The target is a DUF4352 domain-containing protein from Bacteroidota.

Target sequence: MKRSVKHSISAMALASFMFIAFGSMDDDKNESDSSSGGTSVNADVSTTKKIGETLPTKYFDVTVNSAGVDDRVNTGNEFSNLPREEGTRYLIINTTFKNTSNESRAIFEGEVLINYNGQEYLYDKSEVVMAEGWGLFFDQINPLTSKTTNIVYKIPAEIKGVAYYRPGRSGKKDLIELGNIE

Starting minibinder sequence: NEEQEEEIEQMQRVLGFIEQRMEFIRARLAARKAGGNEEEEEEEEAAEEMLAELEEKFKELFAKLMEILAEQ

All structures and binding effects here are computed rather than measured, so they may be mistaken.

What does G16S, in the binder's first helix, do to the starting design?

Prediction: The modelled interface deteriorates. G16 has no consistent contact with the target, yet with serine there the binder cannot be placed reliably. The contacts do not explain the loss. The starting design remains the template, the best design so far on which each mutant is built.

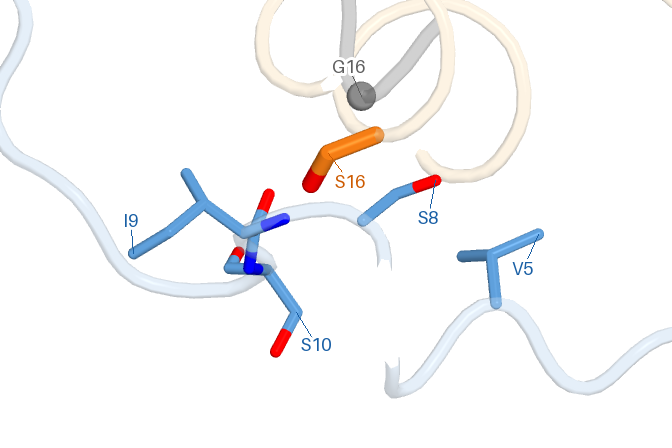
G16S overlaid on the template's pose, with the old side chain in gray, the new one in orange and target residues V5, S8, I9 and S10 in blue. These views use one predicted model apiece and draw its polar contacts as dashes; the discussion ignores those that don't recur across predictions.

How does the binder respond to N37R, in the loop between its helices?

Prediction: Predicted affinity rises sharply. N37 has no lasting partner, whereas the longer, positively charged arginine forms a salt bridge with target E103. That attraction presumably outweighs any repulsion from nearby target R105. N37R joins the template.

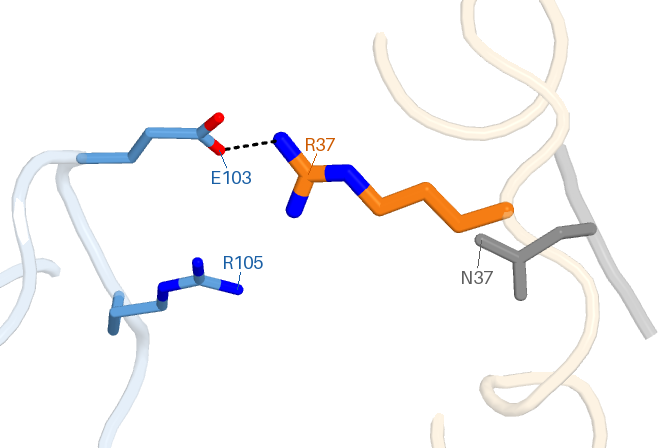
N37R with target E103 and R105.

What follows from E53I, in the second helix?

Prediction: The modelled interface deteriorates badly. Binder E53 pairs with target K125 and rests against target V128, while the mutant has no dependable placement. Isoleucine cannot form the salt bridge, which this template may rely on. The swap is not kept.

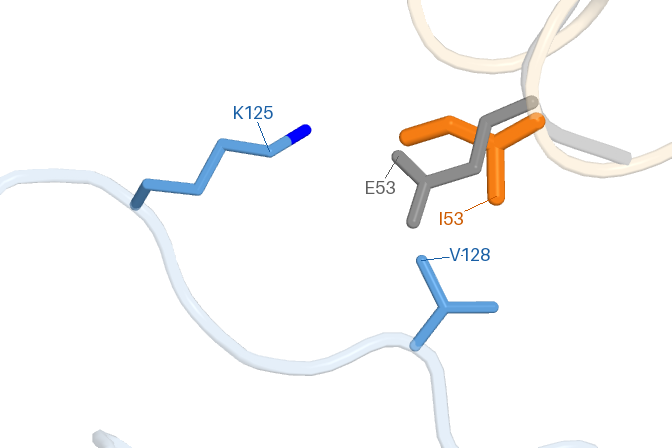
E53I overlaid on the template's pose, with target K125 and V128.

Does K57N, in the second helix, help or hurt?

Prediction: Predicted affinity falls steeply. Binder K57 lies across target V128 and M130, but asparagine reaches only M130. The binder shifts, and its V14 loses contact with M130. Lysine's long hydrocarbon stem probably covers this nonpolar patch in a way that a short amide cannot. The template keeps K57.

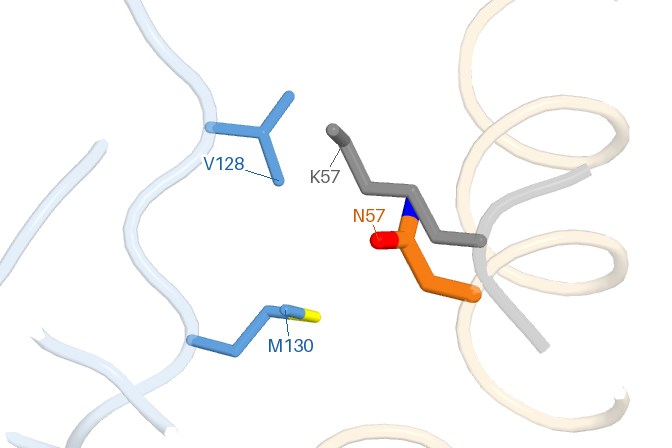
K57N with target V128 and M130.

What happens when F17I and Q20E, in the first helix, are combined with L61E, in the second?

Prediction: There is a large fall in predicted affinity. In the template, F17 sits against target M130, A131, E132 and F137, Q20 grazes target E132, and L61 leans on target F79. No reliable complex emerges for the mutant. Losing the aromatic ring, bringing an acid near E132 and putting a charge beside F79 could each be costly, but their effects cannot be separated. None of these swaps is kept.

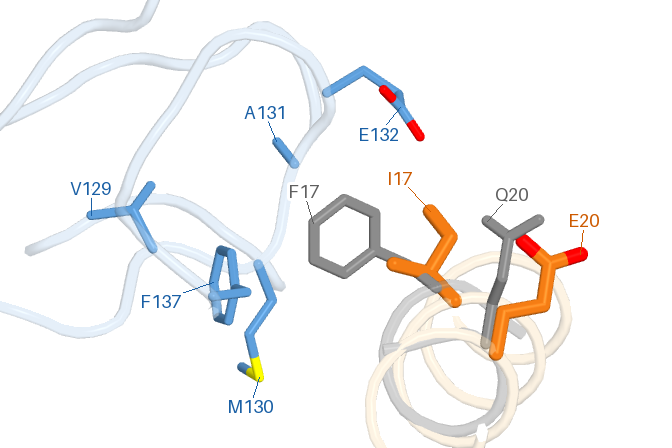
F17I and Q20E overlaid on the template's pose, with target V129, M130, A131, E132 and F137.

What is the effect of A46I, in the second helix?

Prediction: The modelled interface improves. Alanine touches target F138, whereas the larger isoleucine meets target F108. Elsewhere, binder R28 gains packing and a hydrogen bond with target Q140, and binder E39 gains a salt bridge with target R169, although binder M50 loses contact with target V128 and F138. Extra nonpolar bulk seems to suit this aromatic part of the target. A46I is carried forward with N37R.

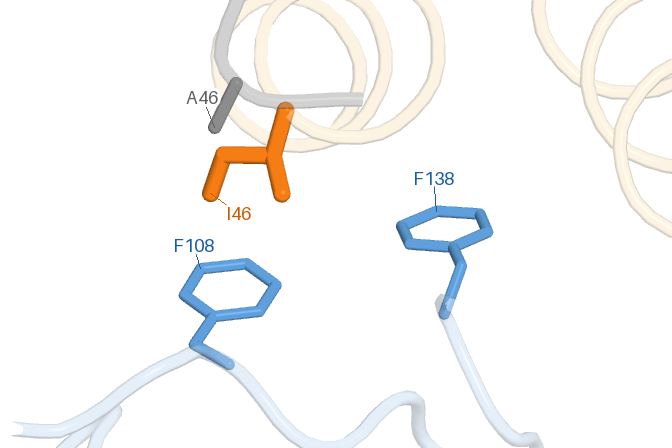
A46I with target F108 and F138.

How does K64Q, late in the second helix, fare?

Prediction: Predicted affinity falls a long way. Binder K64 only brushes target F79, yet with glutamine the binder's position becomes uncertain. The swap removes a positive charge, but so light a contact does not account for so large an effect. The template stays as it is.

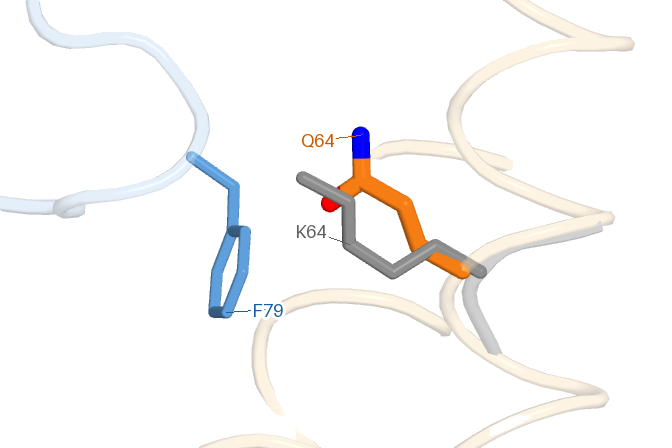
K64Q overlaid on the template's pose, with target F79.

What does K57N do now that the template carries A46I?

Prediction: Again the modelled interface deteriorates severely. Binder K57 still covers target V128 and M130 in the template, and this time the mutant finds no convincing placement. A similar loss in both backgrounds supports the idea that this position needs a long side chain. K57 stays.

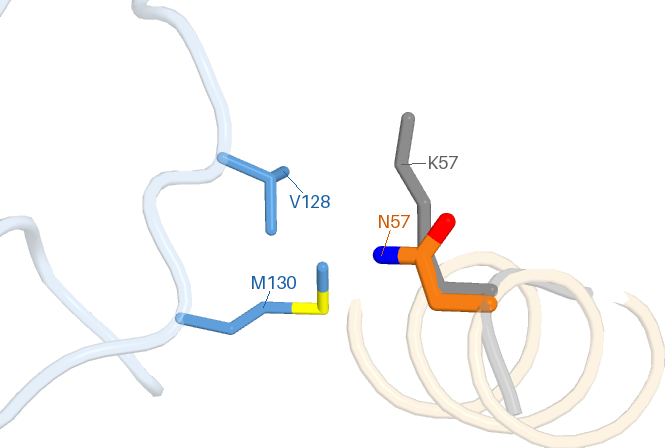
K57N overlaid on the pose of the template carrying A46I, with target V128 and M130.

What comes of E49Y, in the second helix?

Prediction: Predicted affinity falls. Binder E49 has no regular partner, and tyrosine makes only glancing contact with target K125. The binder moves, and its E53 comes away from target V128. The bulky ring appears to offer too little to repay the disturbance, and it is not adopted.

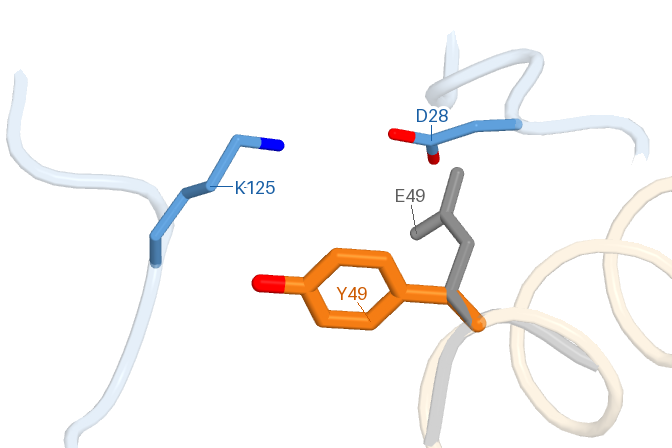
E49Y with target D28 and K125, the template binder overlaid on the mutant's pose.

How does a mutant with R21K and G35R, in the first helix, plus E49Y compare with the template?

Prediction: The modelled interface deteriorates greatly. Binder K21 keeps arginine's contact with target F137 and adds a salt bridge to target D139, though near the like charge of target K147. Binder position 35 has no stable contact before or after. Binder Y49 rests on target K125, and binder F24 gains contact with D139. Meanwhile, binder E39 loses its salt bridge to target R169, and binder E53 again leaves target V128. Tyrosine may contribute to the loss, since it is unfavorable alone, but each swap's share is unknown. The template is unchanged.

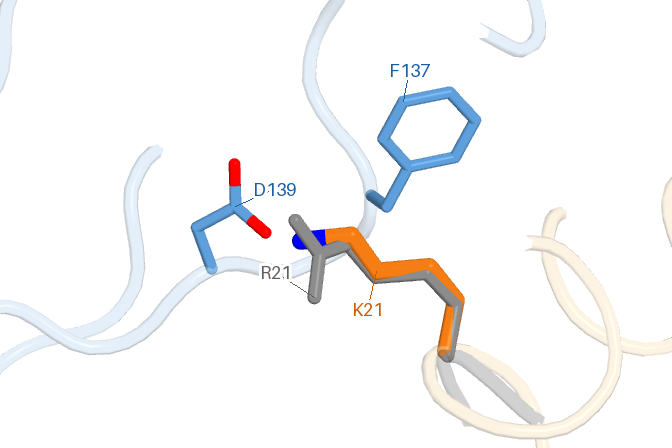
R21K with target F137 and D139, the template binder overlaid on the mutant's pose.

What does the charge reversal R13E do in the first helix?

Prediction: Predicted affinity holds about steady. Arginine only skims target N77, while glutamate forms a hydrogen bond with it. However, the salt bridge between binder E39 and target R169 disappears, so gain and loss may cancel. The template retains R13.

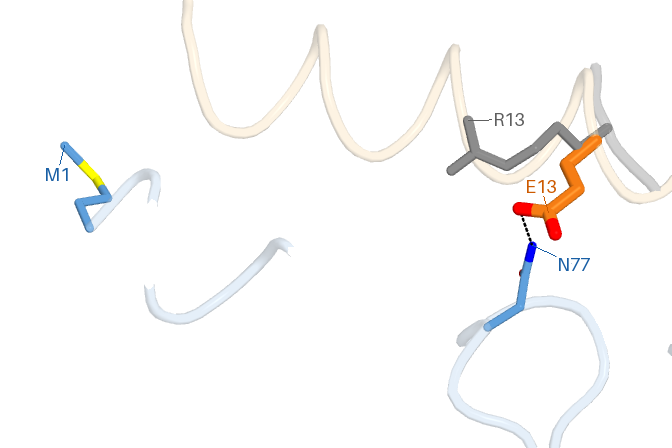
R13E with target M1 and N77.

What results from combining E7Q and R21K, in the first helix, with E53I, in the second?

Prediction: Predicted affinity rises. Binder Q7 stays against target F79 while removing a negative charge beside target E78. Binder K21 stays against target F137 and forms a salt bridge with target D139, despite nearby target K147. Binder I53 gives up the salt bridge to target K125 and scarcely reaches target V128.

Less repulsion and a new charge pair plausibly explain the gain, but no single swap can take the credit. E53I alone was very damaging in an earlier template, and R21K was part of a much poorer mutant, so context appears to matter. All three swaps enter the template.

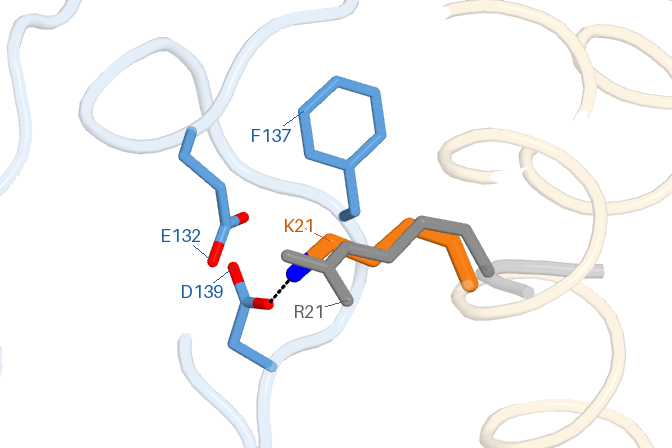
R21K with target E132, F137 and D139.

What do Q7R, M11I and R28N, all in the first helix, do together?

Prediction: The modelled interface is about as good as before. Binder R7 and I11 both maintain contact with target F79, and R7 adds a salt bridge to target E78. Binder N28 still touches target Q140 but lacks arginine's hydrogen bond, and the binder shifts. The new charge pair may offset the lost bond. These swaps are not carried forward.

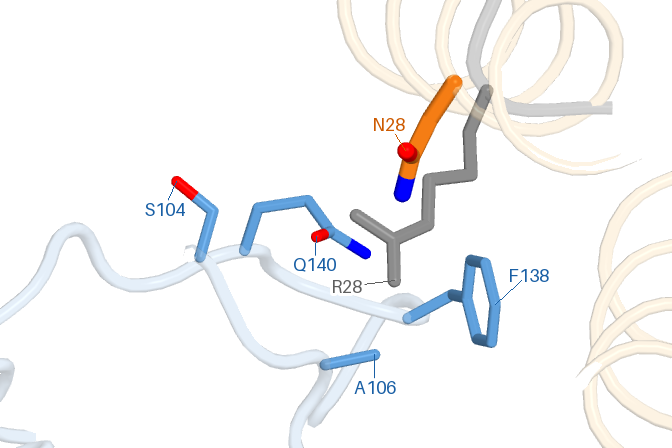
R28N with target S104, A106, F138 and Q140.

How does R28Q, in the first helix, fare on its own?

Prediction: There is little change in predicted affinity. Glutamine loses the hydrogen bond to target Q140 but lies against both Q140 and target F138. The binder repositions, bringing its F24 onto Q140 as well. Added packing may make up for the missing bond, which suggests that arginine is not essential here. The template keeps R28.

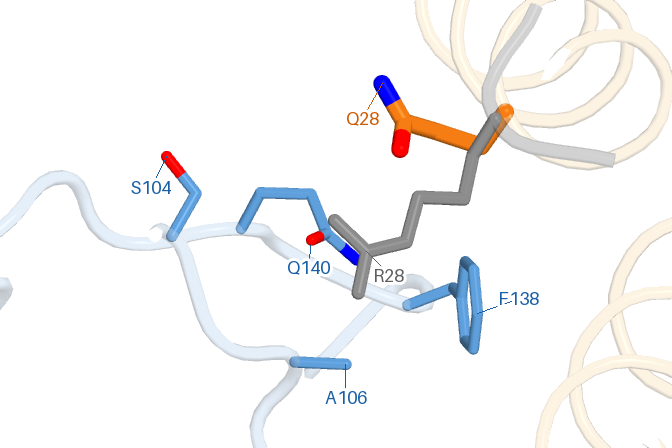
R28Q with target S104, A106, F138 and Q140.

What does L61H do in the second helix?

Prediction: Predicted affinity stays roughly level. Leucine rests against target F79, whereas histidine hydrogen-bonds to that residue's backbone and contacts target M130 as the binder shifts. A ring that can both pack and hydrogen-bond seems a fair exchange for leucine. L61 remains in the template.

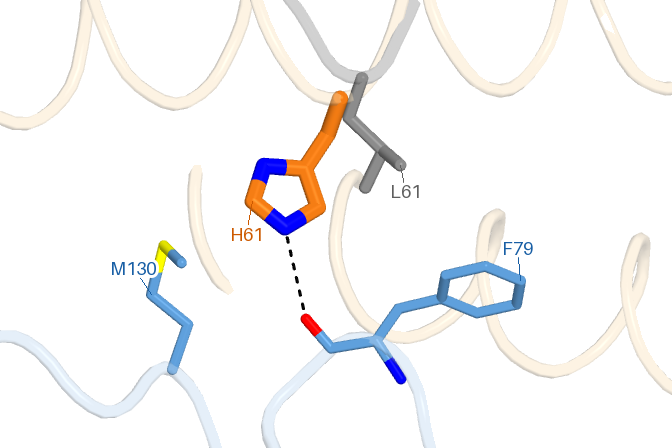
L61H with target F79 and M130.

The best design overall carries E7Q, R21K, N37R, A46I and E53I. Its predicted affinity is far above that of the starting design, and its interface is modelled with confidence.

Final sequence: NEEQEEQIEQMQRVLGFIEQKMEFIRARLAARKAGGREEEEEEEEIAEEMLAILEEKFKELFAKLMEILAEQ

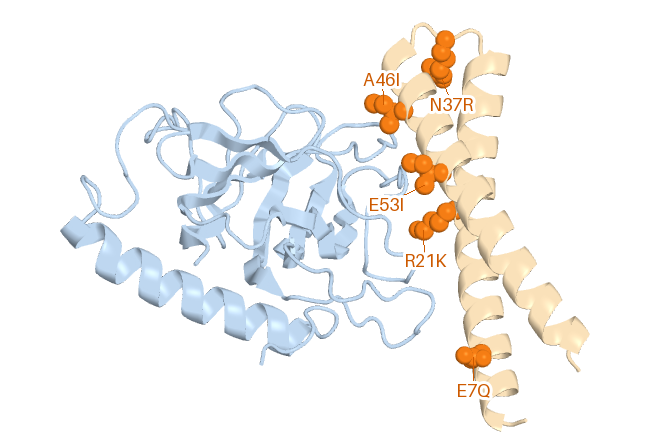
The whole final complex, with the target in pale blue, the binder in pale orange and the side chains that differ from the start as orange spheres.

The predictions favor a binder whose helices cover the target's nonpolar loop residues. Binder M11, V14 and L61 gather around target F79, with binder Q10 hydrogen-bonding to neighboring target N77 and E78. Binder F17, I18 and K57 cover target M130, and K57 also reaches target V128. Binder F17, M50 and L54 meet target F137. Binder I25, I46 and A47 contact target F138, with I46 extending to target F108. Among these positions, single swaps support isoleucine over alanine at 46 and the long lysine over asparagine at 57.

Around this core, the predictions favor complementary charges: a neutral or positive residue at binder position 7 beside target E78, lysine at 21 facing target D139, and glutamate at 43 facing target R169. The evidence for 7 and 21 comes only from combined swaps, and 43 is untested. Arginine at binder position 37 brings a large predicted gain, although its salt bridge to target E103 is not among the final design's contacts. Position 28 tolerates glutamine, and 61 tolerates histidine.

The predictions argue against asparagine at binder position 57, tyrosine at 49, the combination of F17I, Q20E and L61E, and E53I without accompanying changes. They also disfavor G16S and K64Q, so a position with little or no target contact is not necessarily free to change.